# Substitutions in an antibody against a Bacteriovorax nuclease-domain protein

The target was the Phage-Barnase-EndoU-ColicinE5/D-RelE like nuclease 3 domain-containing protein from an unclassified Bacteriovorax.

Target sequence: MKPTSLSEIKISPANIGIALITKLEIDLVHVNYGLDCNTKKYKGKARSNFSEVEIANIFSSLEGLFLNPTGKKDEYLYFAYKIKYLKKFHLLAFCIHKNSINTAGIITLYKIKN

Starting antibody Fv, with heavy and light chains each numbered sequentially: VH: QVQLQESGPGLVKPSETLSLTCTVSGGSVSSSDYFWGWIRQPPGKGLEWIGSIYVGVITFYNPSLKSRVTISVDTSKNQFSLKMNSMTAADTAVYYCAREPVPTVDERRRDAAGLLDYWGQGTLVTVSS VL: QSALTQPPSVSGAPGQRVAISCTGSSANIGAGSSVHWYQQLPRTAPKLLIYGSDLRPSGVPDRFSGSQSGTSASLVITGLQPEDEADYFCQSYDFNNQYAVFGTGTKVTVL

Computed backbone of the complex, before any changes:
Amino acid sequence: MKPTSLSEIKISPANIGIALITKLEIDLVHVNYGLDCNTKKYKGKARSNFSEVEIANIFSSLEGLFLNPTGKKDEYLYFAYKIKYLKKFHLLAFCIHKNSINTAGIITLYKIKN
Amino acid sequence: QVQLQESGPGLVKPSETLSLTCTVSGGSVSSSDYFWGWIRQPPGKGLEWIGSIYVGVITFYNPSLKSRVTISVDTSKNQFSLKMNSMTAADTAVYYCAREPVPTVDERRRDAAGLLDYWGQGTLVTVSS
Amino acid sequence: QSALTQPPSVSGAPGQRVAISCTGSSANIGAGSSVHWYQQLPRTAPKLLIYGSDLRPSGVPDRFSGSQSGTSASLVITGLQPEDEADYFCQSYDFNNQYAVFGTGTKVTVL
């Protein structure tokens, strides 16, 4: 059985300029295992071990920053940013639906190799 | 140093499909640090963004072109490509590939979203019967 | 697609100051999107000149500077030199179009 752990969590509000985010949608399996873009399968072992709380803390560190969308497709605004967390750069990608601007869907988070 | 080089036909007949390839050297096309984009410039005119790809995640297109444009990647050849259907004389232009860094959250609160830091030399595509 | 508006041309004598405006809207520059500037010498590809509205890449002289305010941005060239004769394009993301939009371009002529 493939693990699926889609959840919604409330966070301390994070104002990122174009939106005030109060809630995250997270799929922990997608975040911690990653999807292989060539095979479209999850890797056999976790690339990371982020908890929902850690992801929320990373996201809340964006409070007070003005973030431009890095793309738009259909009804979603997309954001892909490198962020420093615990002295290491991470890639954080998330999206916001135009009709639900207070919720960020976490697409990916992982530590960038040097 | 990363380098980008466009390749493809310089002449395309009306109604046919343009196919261009950008070869990346000095870096990896599959790097999560970058979007890879296509831009065009009709002779003597300004720049028009066509689209960009974040490999394995999503492709973004200029809304005015999206019905006839496809951007794809071949990671084994370290290349990304542009296909544009139904070419007309108005599509005659120099076509550039370019690299767009994923912006970094900066303490100065200025991000570099949309930045195109390296460009290919360009290839002229003429649409003529 | 909408474009950012630039004057078609500006000119100055060597040593003078020229400024190039880049006028957008509340959907791009006015929403806080950064503005990037490219220099295109004759028959060459554009080259990054200013990014993040006011930052210079390594190798760009400090006589080039940028700024952003309201719905507009500006590129200033001080100490104008003959090699600065080129086309200059601004660029920003547009919140409504979600892609890079370029300015209409400005030809700088050195007299």

All structures and outcomes here were computed, and none was measured.

## Round 1: light Q98Y

Light Q98, in CDR-L3, rested against target K72. Replacing it with tyrosine was predicted to be helpful, and this design became the baseline. The ring kept target K72 and also reached P69, G71 and L77, probably covering that surface better than glutamine could. Elsewhere, heavy F35 gained contact with target A80, while heavy R109 and light S33 lost hydrogen bonds.

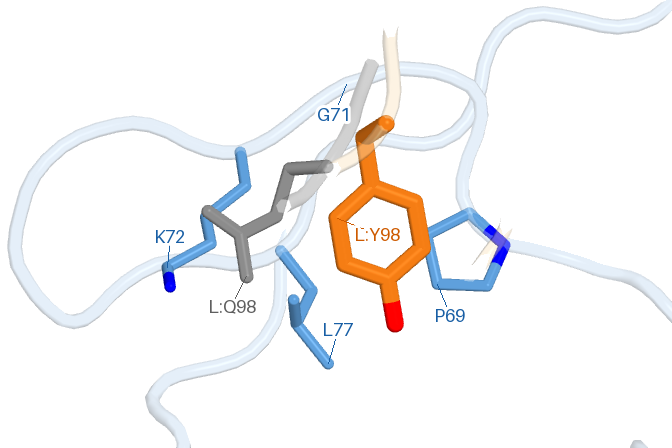
Light Q98Y, with the old side chain gray, the new one orange, and target P69, G71, K72 and L77 blue. Here and below, any dashes link polar atoms that lie close in one sampled model; a bond that most other predictions lack is treated as absent in the text.

## Round 2: heavy T59P

Heavy T59, in CDR-H2, only grazed target K73. Proline was predicted to be harmless but no improvement, so the baseline stayed. It settled against target K73 as heavy I58 lost that contact, suggesting an even trade.

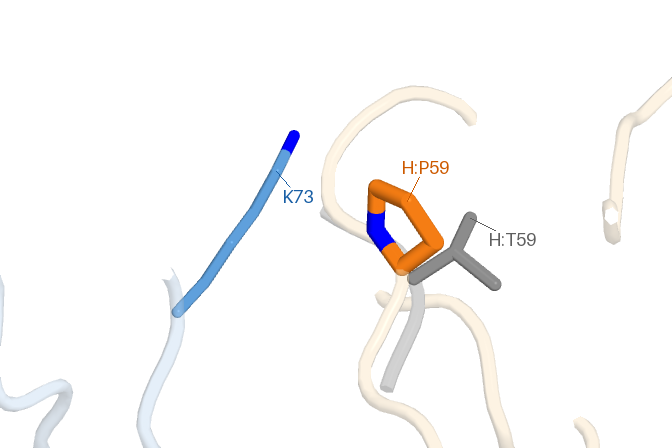
Heavy T59P with target K73.

## Round 3: heavy F60H, T104Q and V105I

Heavy F60, in CDR-H2, lay against target G71, K72 and Y78. In CDR-H3, heavy T104 touched target K82 and F89, while heavy V105 met target L65, L67, Y81 and I83 and hydrogen-bonded to K82, backbone to backbone.

The combination was predicted to be harmful and was dropped. Glutamine kept threonine's partners, but histidine merely brushed target T70, and isoleucine retained only L67 and Y81. Losing the aromatic cover or the backbone bond could explain the result.

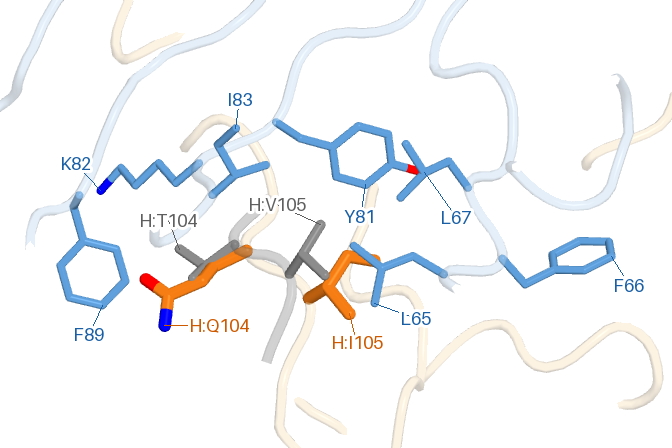
Heavy V105I and T104Q with target L65, F66, L67, Y81, K82, I83 and F89.

## Round 4: heavy D33E and G56P

Heavy D33, in CDR-H1, touched target K82 and hydrogen-bonded to Y110; heavy G56, in CDR-H2, scarcely reached target C37. Predicted to be helpful, the pair entered the baseline.

Glutamate formed a salt bridge with target K82 and contacted I112, its extra methylene plausibly bringing the charge within reach. Proline added no contact but may have stiffened its loop. Neither substitution was tested alone.

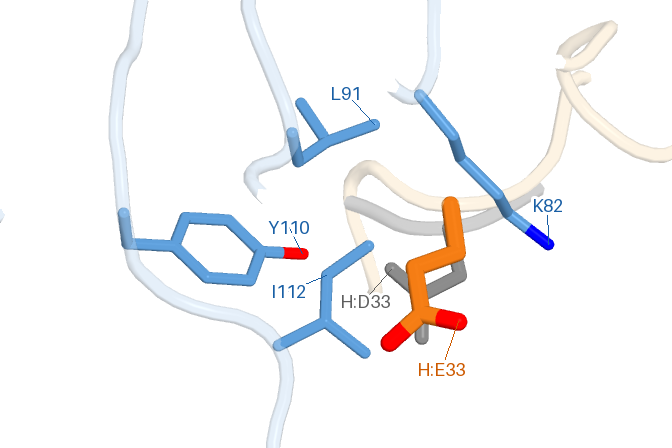
Heavy D33E with target K82, L91, Y110 and I112.

## Round 5: heavy V102P

Heavy V102, in CDR-H3, sat on the target's strand residues A80, Y81 and L91. Proline here was predicted to be very harmful and was not kept. It held target A80 and L91 but lost Y81, and heavy S32 and E33 also lost some contact. These modest changes hardly explained so large an effect; proline's restricted backbone may have suited the loop poorly.

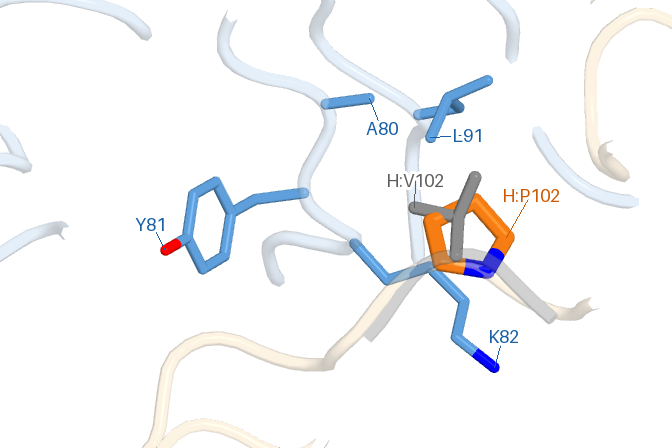
Heavy V102P with target A80, Y81, K82 and L91.

## Round 6: heavy E100R

Heavy E100, in CDR-H3, had no consistent partner on the target. Reversing its charge was predicted to be harmless, without benefit, and the baseline stood. Arginine hydrogen-bonded to the backbone of target T70, a residue that heavy F35 and light Y93 now also leaned against. Added contacts alone did not make a better design.

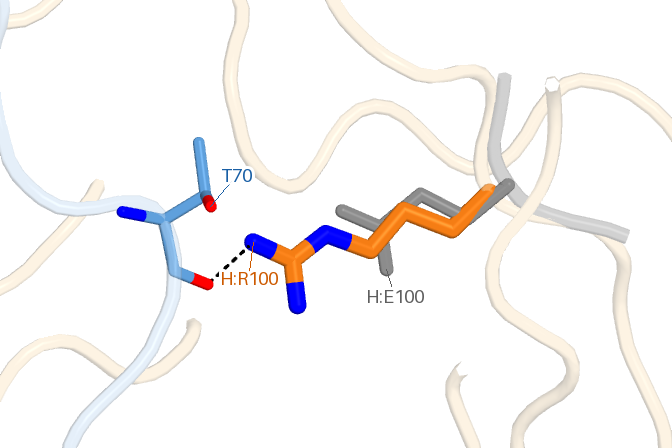
Heavy E100R with target T70.

## Round 7: heavy V102D and light Y93N

Heavy V102 covered target A80, Y81 and L91, and light Y93, in CDR-L3, hydrogen-bonded to the backbone of target T70. Together the substitutions were predicted to be very harmful, and both were discarded.

The antibody could not be placed reliably, so its new contacts were unknown. Burying aspartate's charge on a nonpolar patch was probably costly, though removing the tyrosine may also have mattered.

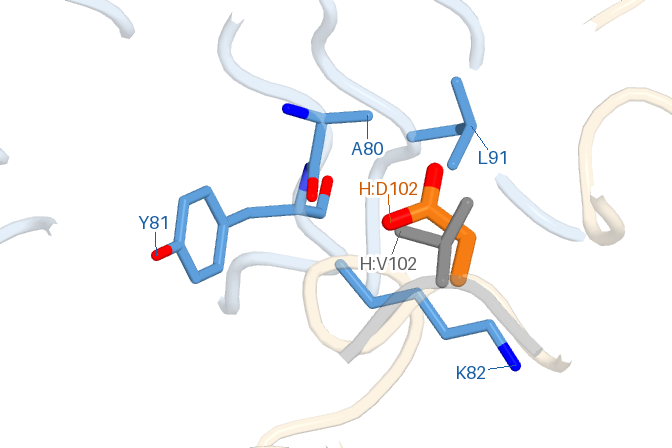
Heavy V102D laid onto the earlier design's pose, with target A80, Y81, K82 and L91.

## Round 8: heavy E33D and T104S, light A100S

Heavy E33 paired with target K82 and touched I112, heavy T104 met target K82 and F89, and light A100, in CDR-L3, made no lasting contact. The set was predicted to be harmful, leaving the baseline unchanged.

Aspartate regained the hydrogen bond to target Y110 but gave up the salt bridge. Heavy S104 only skimmed target Y81 and K82, and light S100 found no partner. This fitted the proposed value of glutamate's reach without isolating it.

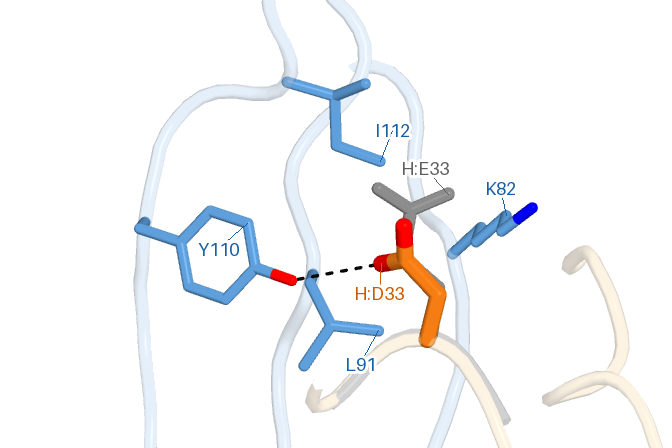
Heavy E33D with target K82, L91, Y110 and I112.

## Round 9: heavy S31E, F35M and Y54N

In CDR-H1, heavy S31 grazed target Y110 and heavy F35 rested on target A80. Heavy Y54, in CDR-H2, covered target A80 and A93. This design was set aside because the changes were predicted to be very harmful.

Neither glutamate nor methionine held a steady contact, and asparagine hardly reached target A80. Alanine's small side chain leaves room for large partners, so removing both rings likely left that space poorly filled.

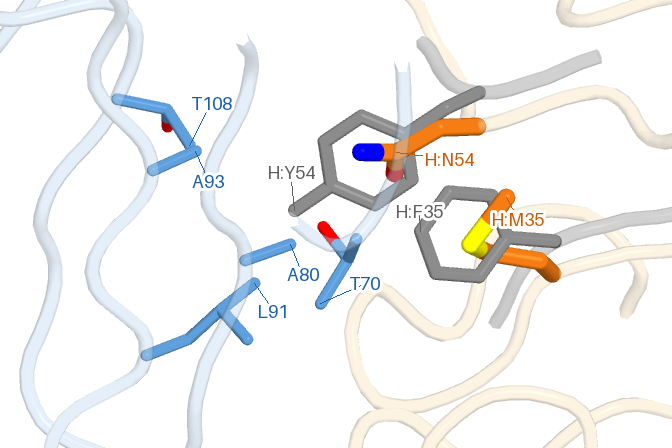
Heavy Y54N and F35M with target T70, A80, L91, A93 and T108.

## Round 10: heavy F35I

Heavy F35, beside target A80, was now changed alone. Isoleucine was predicted to be harmful, and phenylalanine stayed. The new residue lost target A80, while heavy V102 slipped off target L91 and heavy V105 off target L67. As with methionine, hydrophobicity did not preserve the contact, suggesting that the ring's shape mattered.

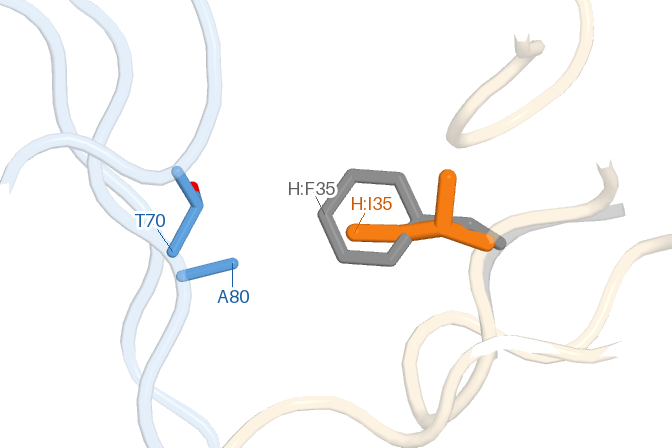
Heavy F35I with target T70 and A80.

## Round 11: heavy Y54I and P103I, light Y98F

Heavy Y54 touched target A80 and A93. Heavy P103, in CDR-H3, met target T70 and Y81 and shared a backbone hydrogen bond with K82. Light Y98 lay across target P69, G71, K72 and L77. The trio was predicted to be harmful and went no further.

The antibody shifted on the target. Heavy I54 moved to target L91, and heavy I103 lost target T70 but kept its backbone bond. Light F98 preserved tyrosine's contacts, making the heavy substitutions the likelier cause.

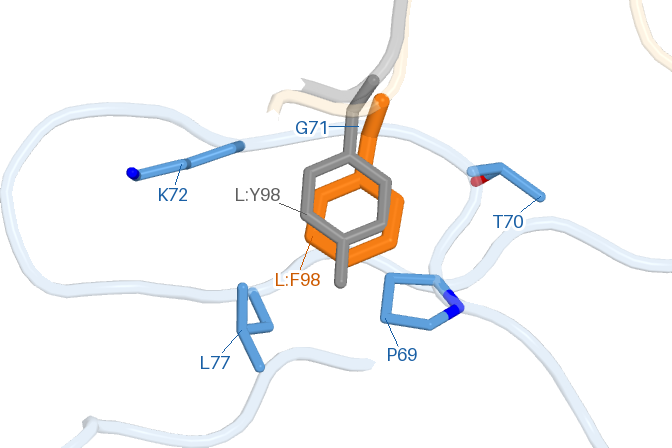
Light Y98F with target P69, T70, G71, K72 and L77.

## Round 12: heavy I58M and light Y98E

Heavy I58, in CDR-H2, leaned on target Y78, while light Y98 spanned target P69, G71, K72 and L77. Changing both was predicted to be harmful, so the baseline held.

Methionine still touched target Y78. Glutamate formed salt bridges with target K72 and K98 but abandoned P69, G71 and L77. Charge pairing apparently could not replace the ring's broad coverage, although methionine's share remained unknown.

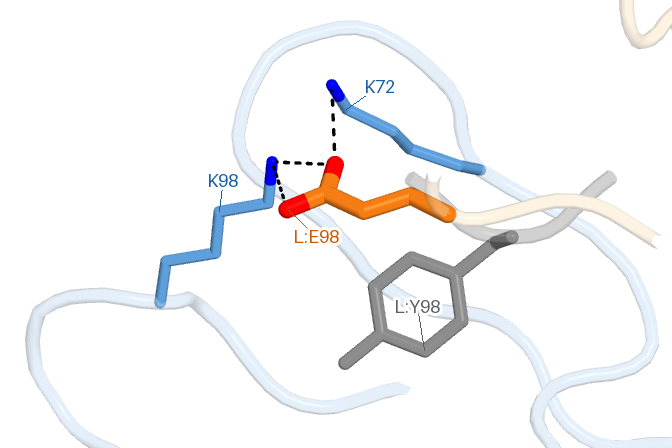
Light Y98E with target K72 and K98, the old binder laid onto the new pose.

## Round 13: heavy T104I, light S33N and F95T

Heavy T104 contacted target K82 and F89. Light S33, in CDR-L1, had no stable partner, and light F95, in CDR-L3, rested on target N68. These substitutions were predicted to be helpful and formed the new baseline.

Isoleucine kept only target K82. Light T95 largely withdrew from target N68, while light N33 hydrogen-bonded to it and light Y93 moved against it, switching its own hydrogen bond from the backbone of target T70 to that of P69. Heavy R110 also reached target F66. A better polar fit around target N68 may have helped, but no single substitution could be credited.

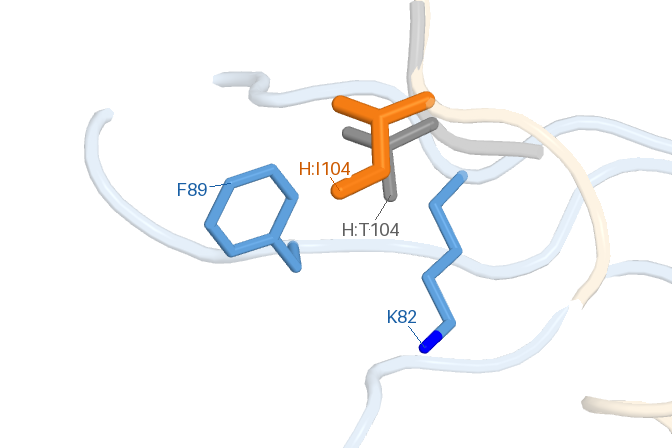
Heavy T104I with target K82 and F89.

## Round 14: heavy D111E

Heavy D111, in CDR-H3, made only glancing contact with target Y81. Lengthening it was predicted to be harmless but no gain, and it was not adopted. Glutamate merely brushed target N68 and Y81, probably remaining too peripheral to matter.

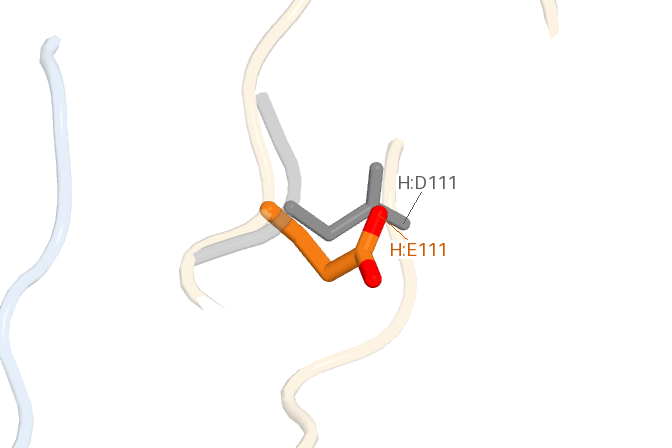
Heavy D111E, with no target residue near enough to draw.

## The resulting design and its interface

The best design came from round 13 and was predicted to be far better than the start, with a confidently modelled interface. It carried heavy D33E, G56P and T104I, and light S33N, F95T and Q98Y.

Final sequence: VH: QVQLQESGPGLVKPSETLSLTCTVSGGSVSSSEYFWGWIRQPPGKGLEWIGSIYVPVITFYNPSLKSRVTISVDTSKNQFSLKMNSMTAADTAVYYCAREPVPIVDERRRDAAGLLDYWGQGTLVTVSS VL: QSALTQPPSVSGAPGQRVAISCTGSSANIGAGNSVHWYQQLPRTAPKLLIYGSDLRPSGVPDRFSGSQSGTSASLVITGLQPEDEADYFCQSYDTNNYYAVFGTGTKVTVL

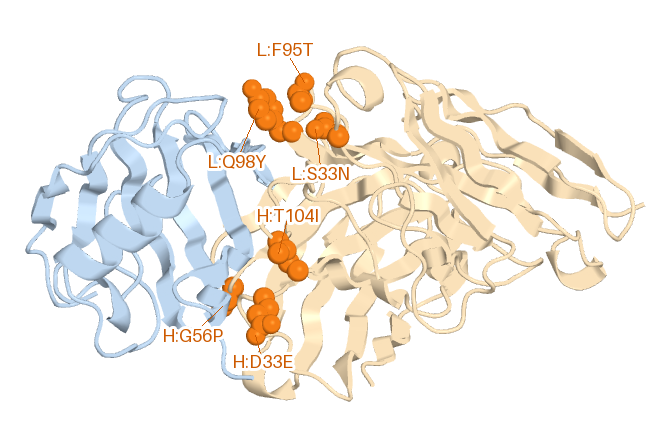
The final complex, with the target pale blue, the binder pale orange and side chains that differ from the start as orange spheres.

The predictions favored aromatic and nonpolar cover for the target's strands: rings at heavy 35 and 54 over target A80, phenylalanine at heavy 60 by target Y78, and tyrosine at light 98 across target P69, K72 and L77. In CDR-H3, they favored valines at heavy 102 and 105, with heavy P103 and V105 bonded to the backbone of target K82. The preferred polar partners, supported only by combined substitutions, were glutamate at heavy 33 for target K82 and asparagine at light 33 for target N68, alongside light Y93.

They argued most directly against proline at heavy 102 and isoleucine at heavy 35. Combined substitutions also cautioned against a charge at heavy 102, a shorter acid at heavy 33, and trading the strand-covering rings for smaller or more polar side chains, even where new salt bridges formed.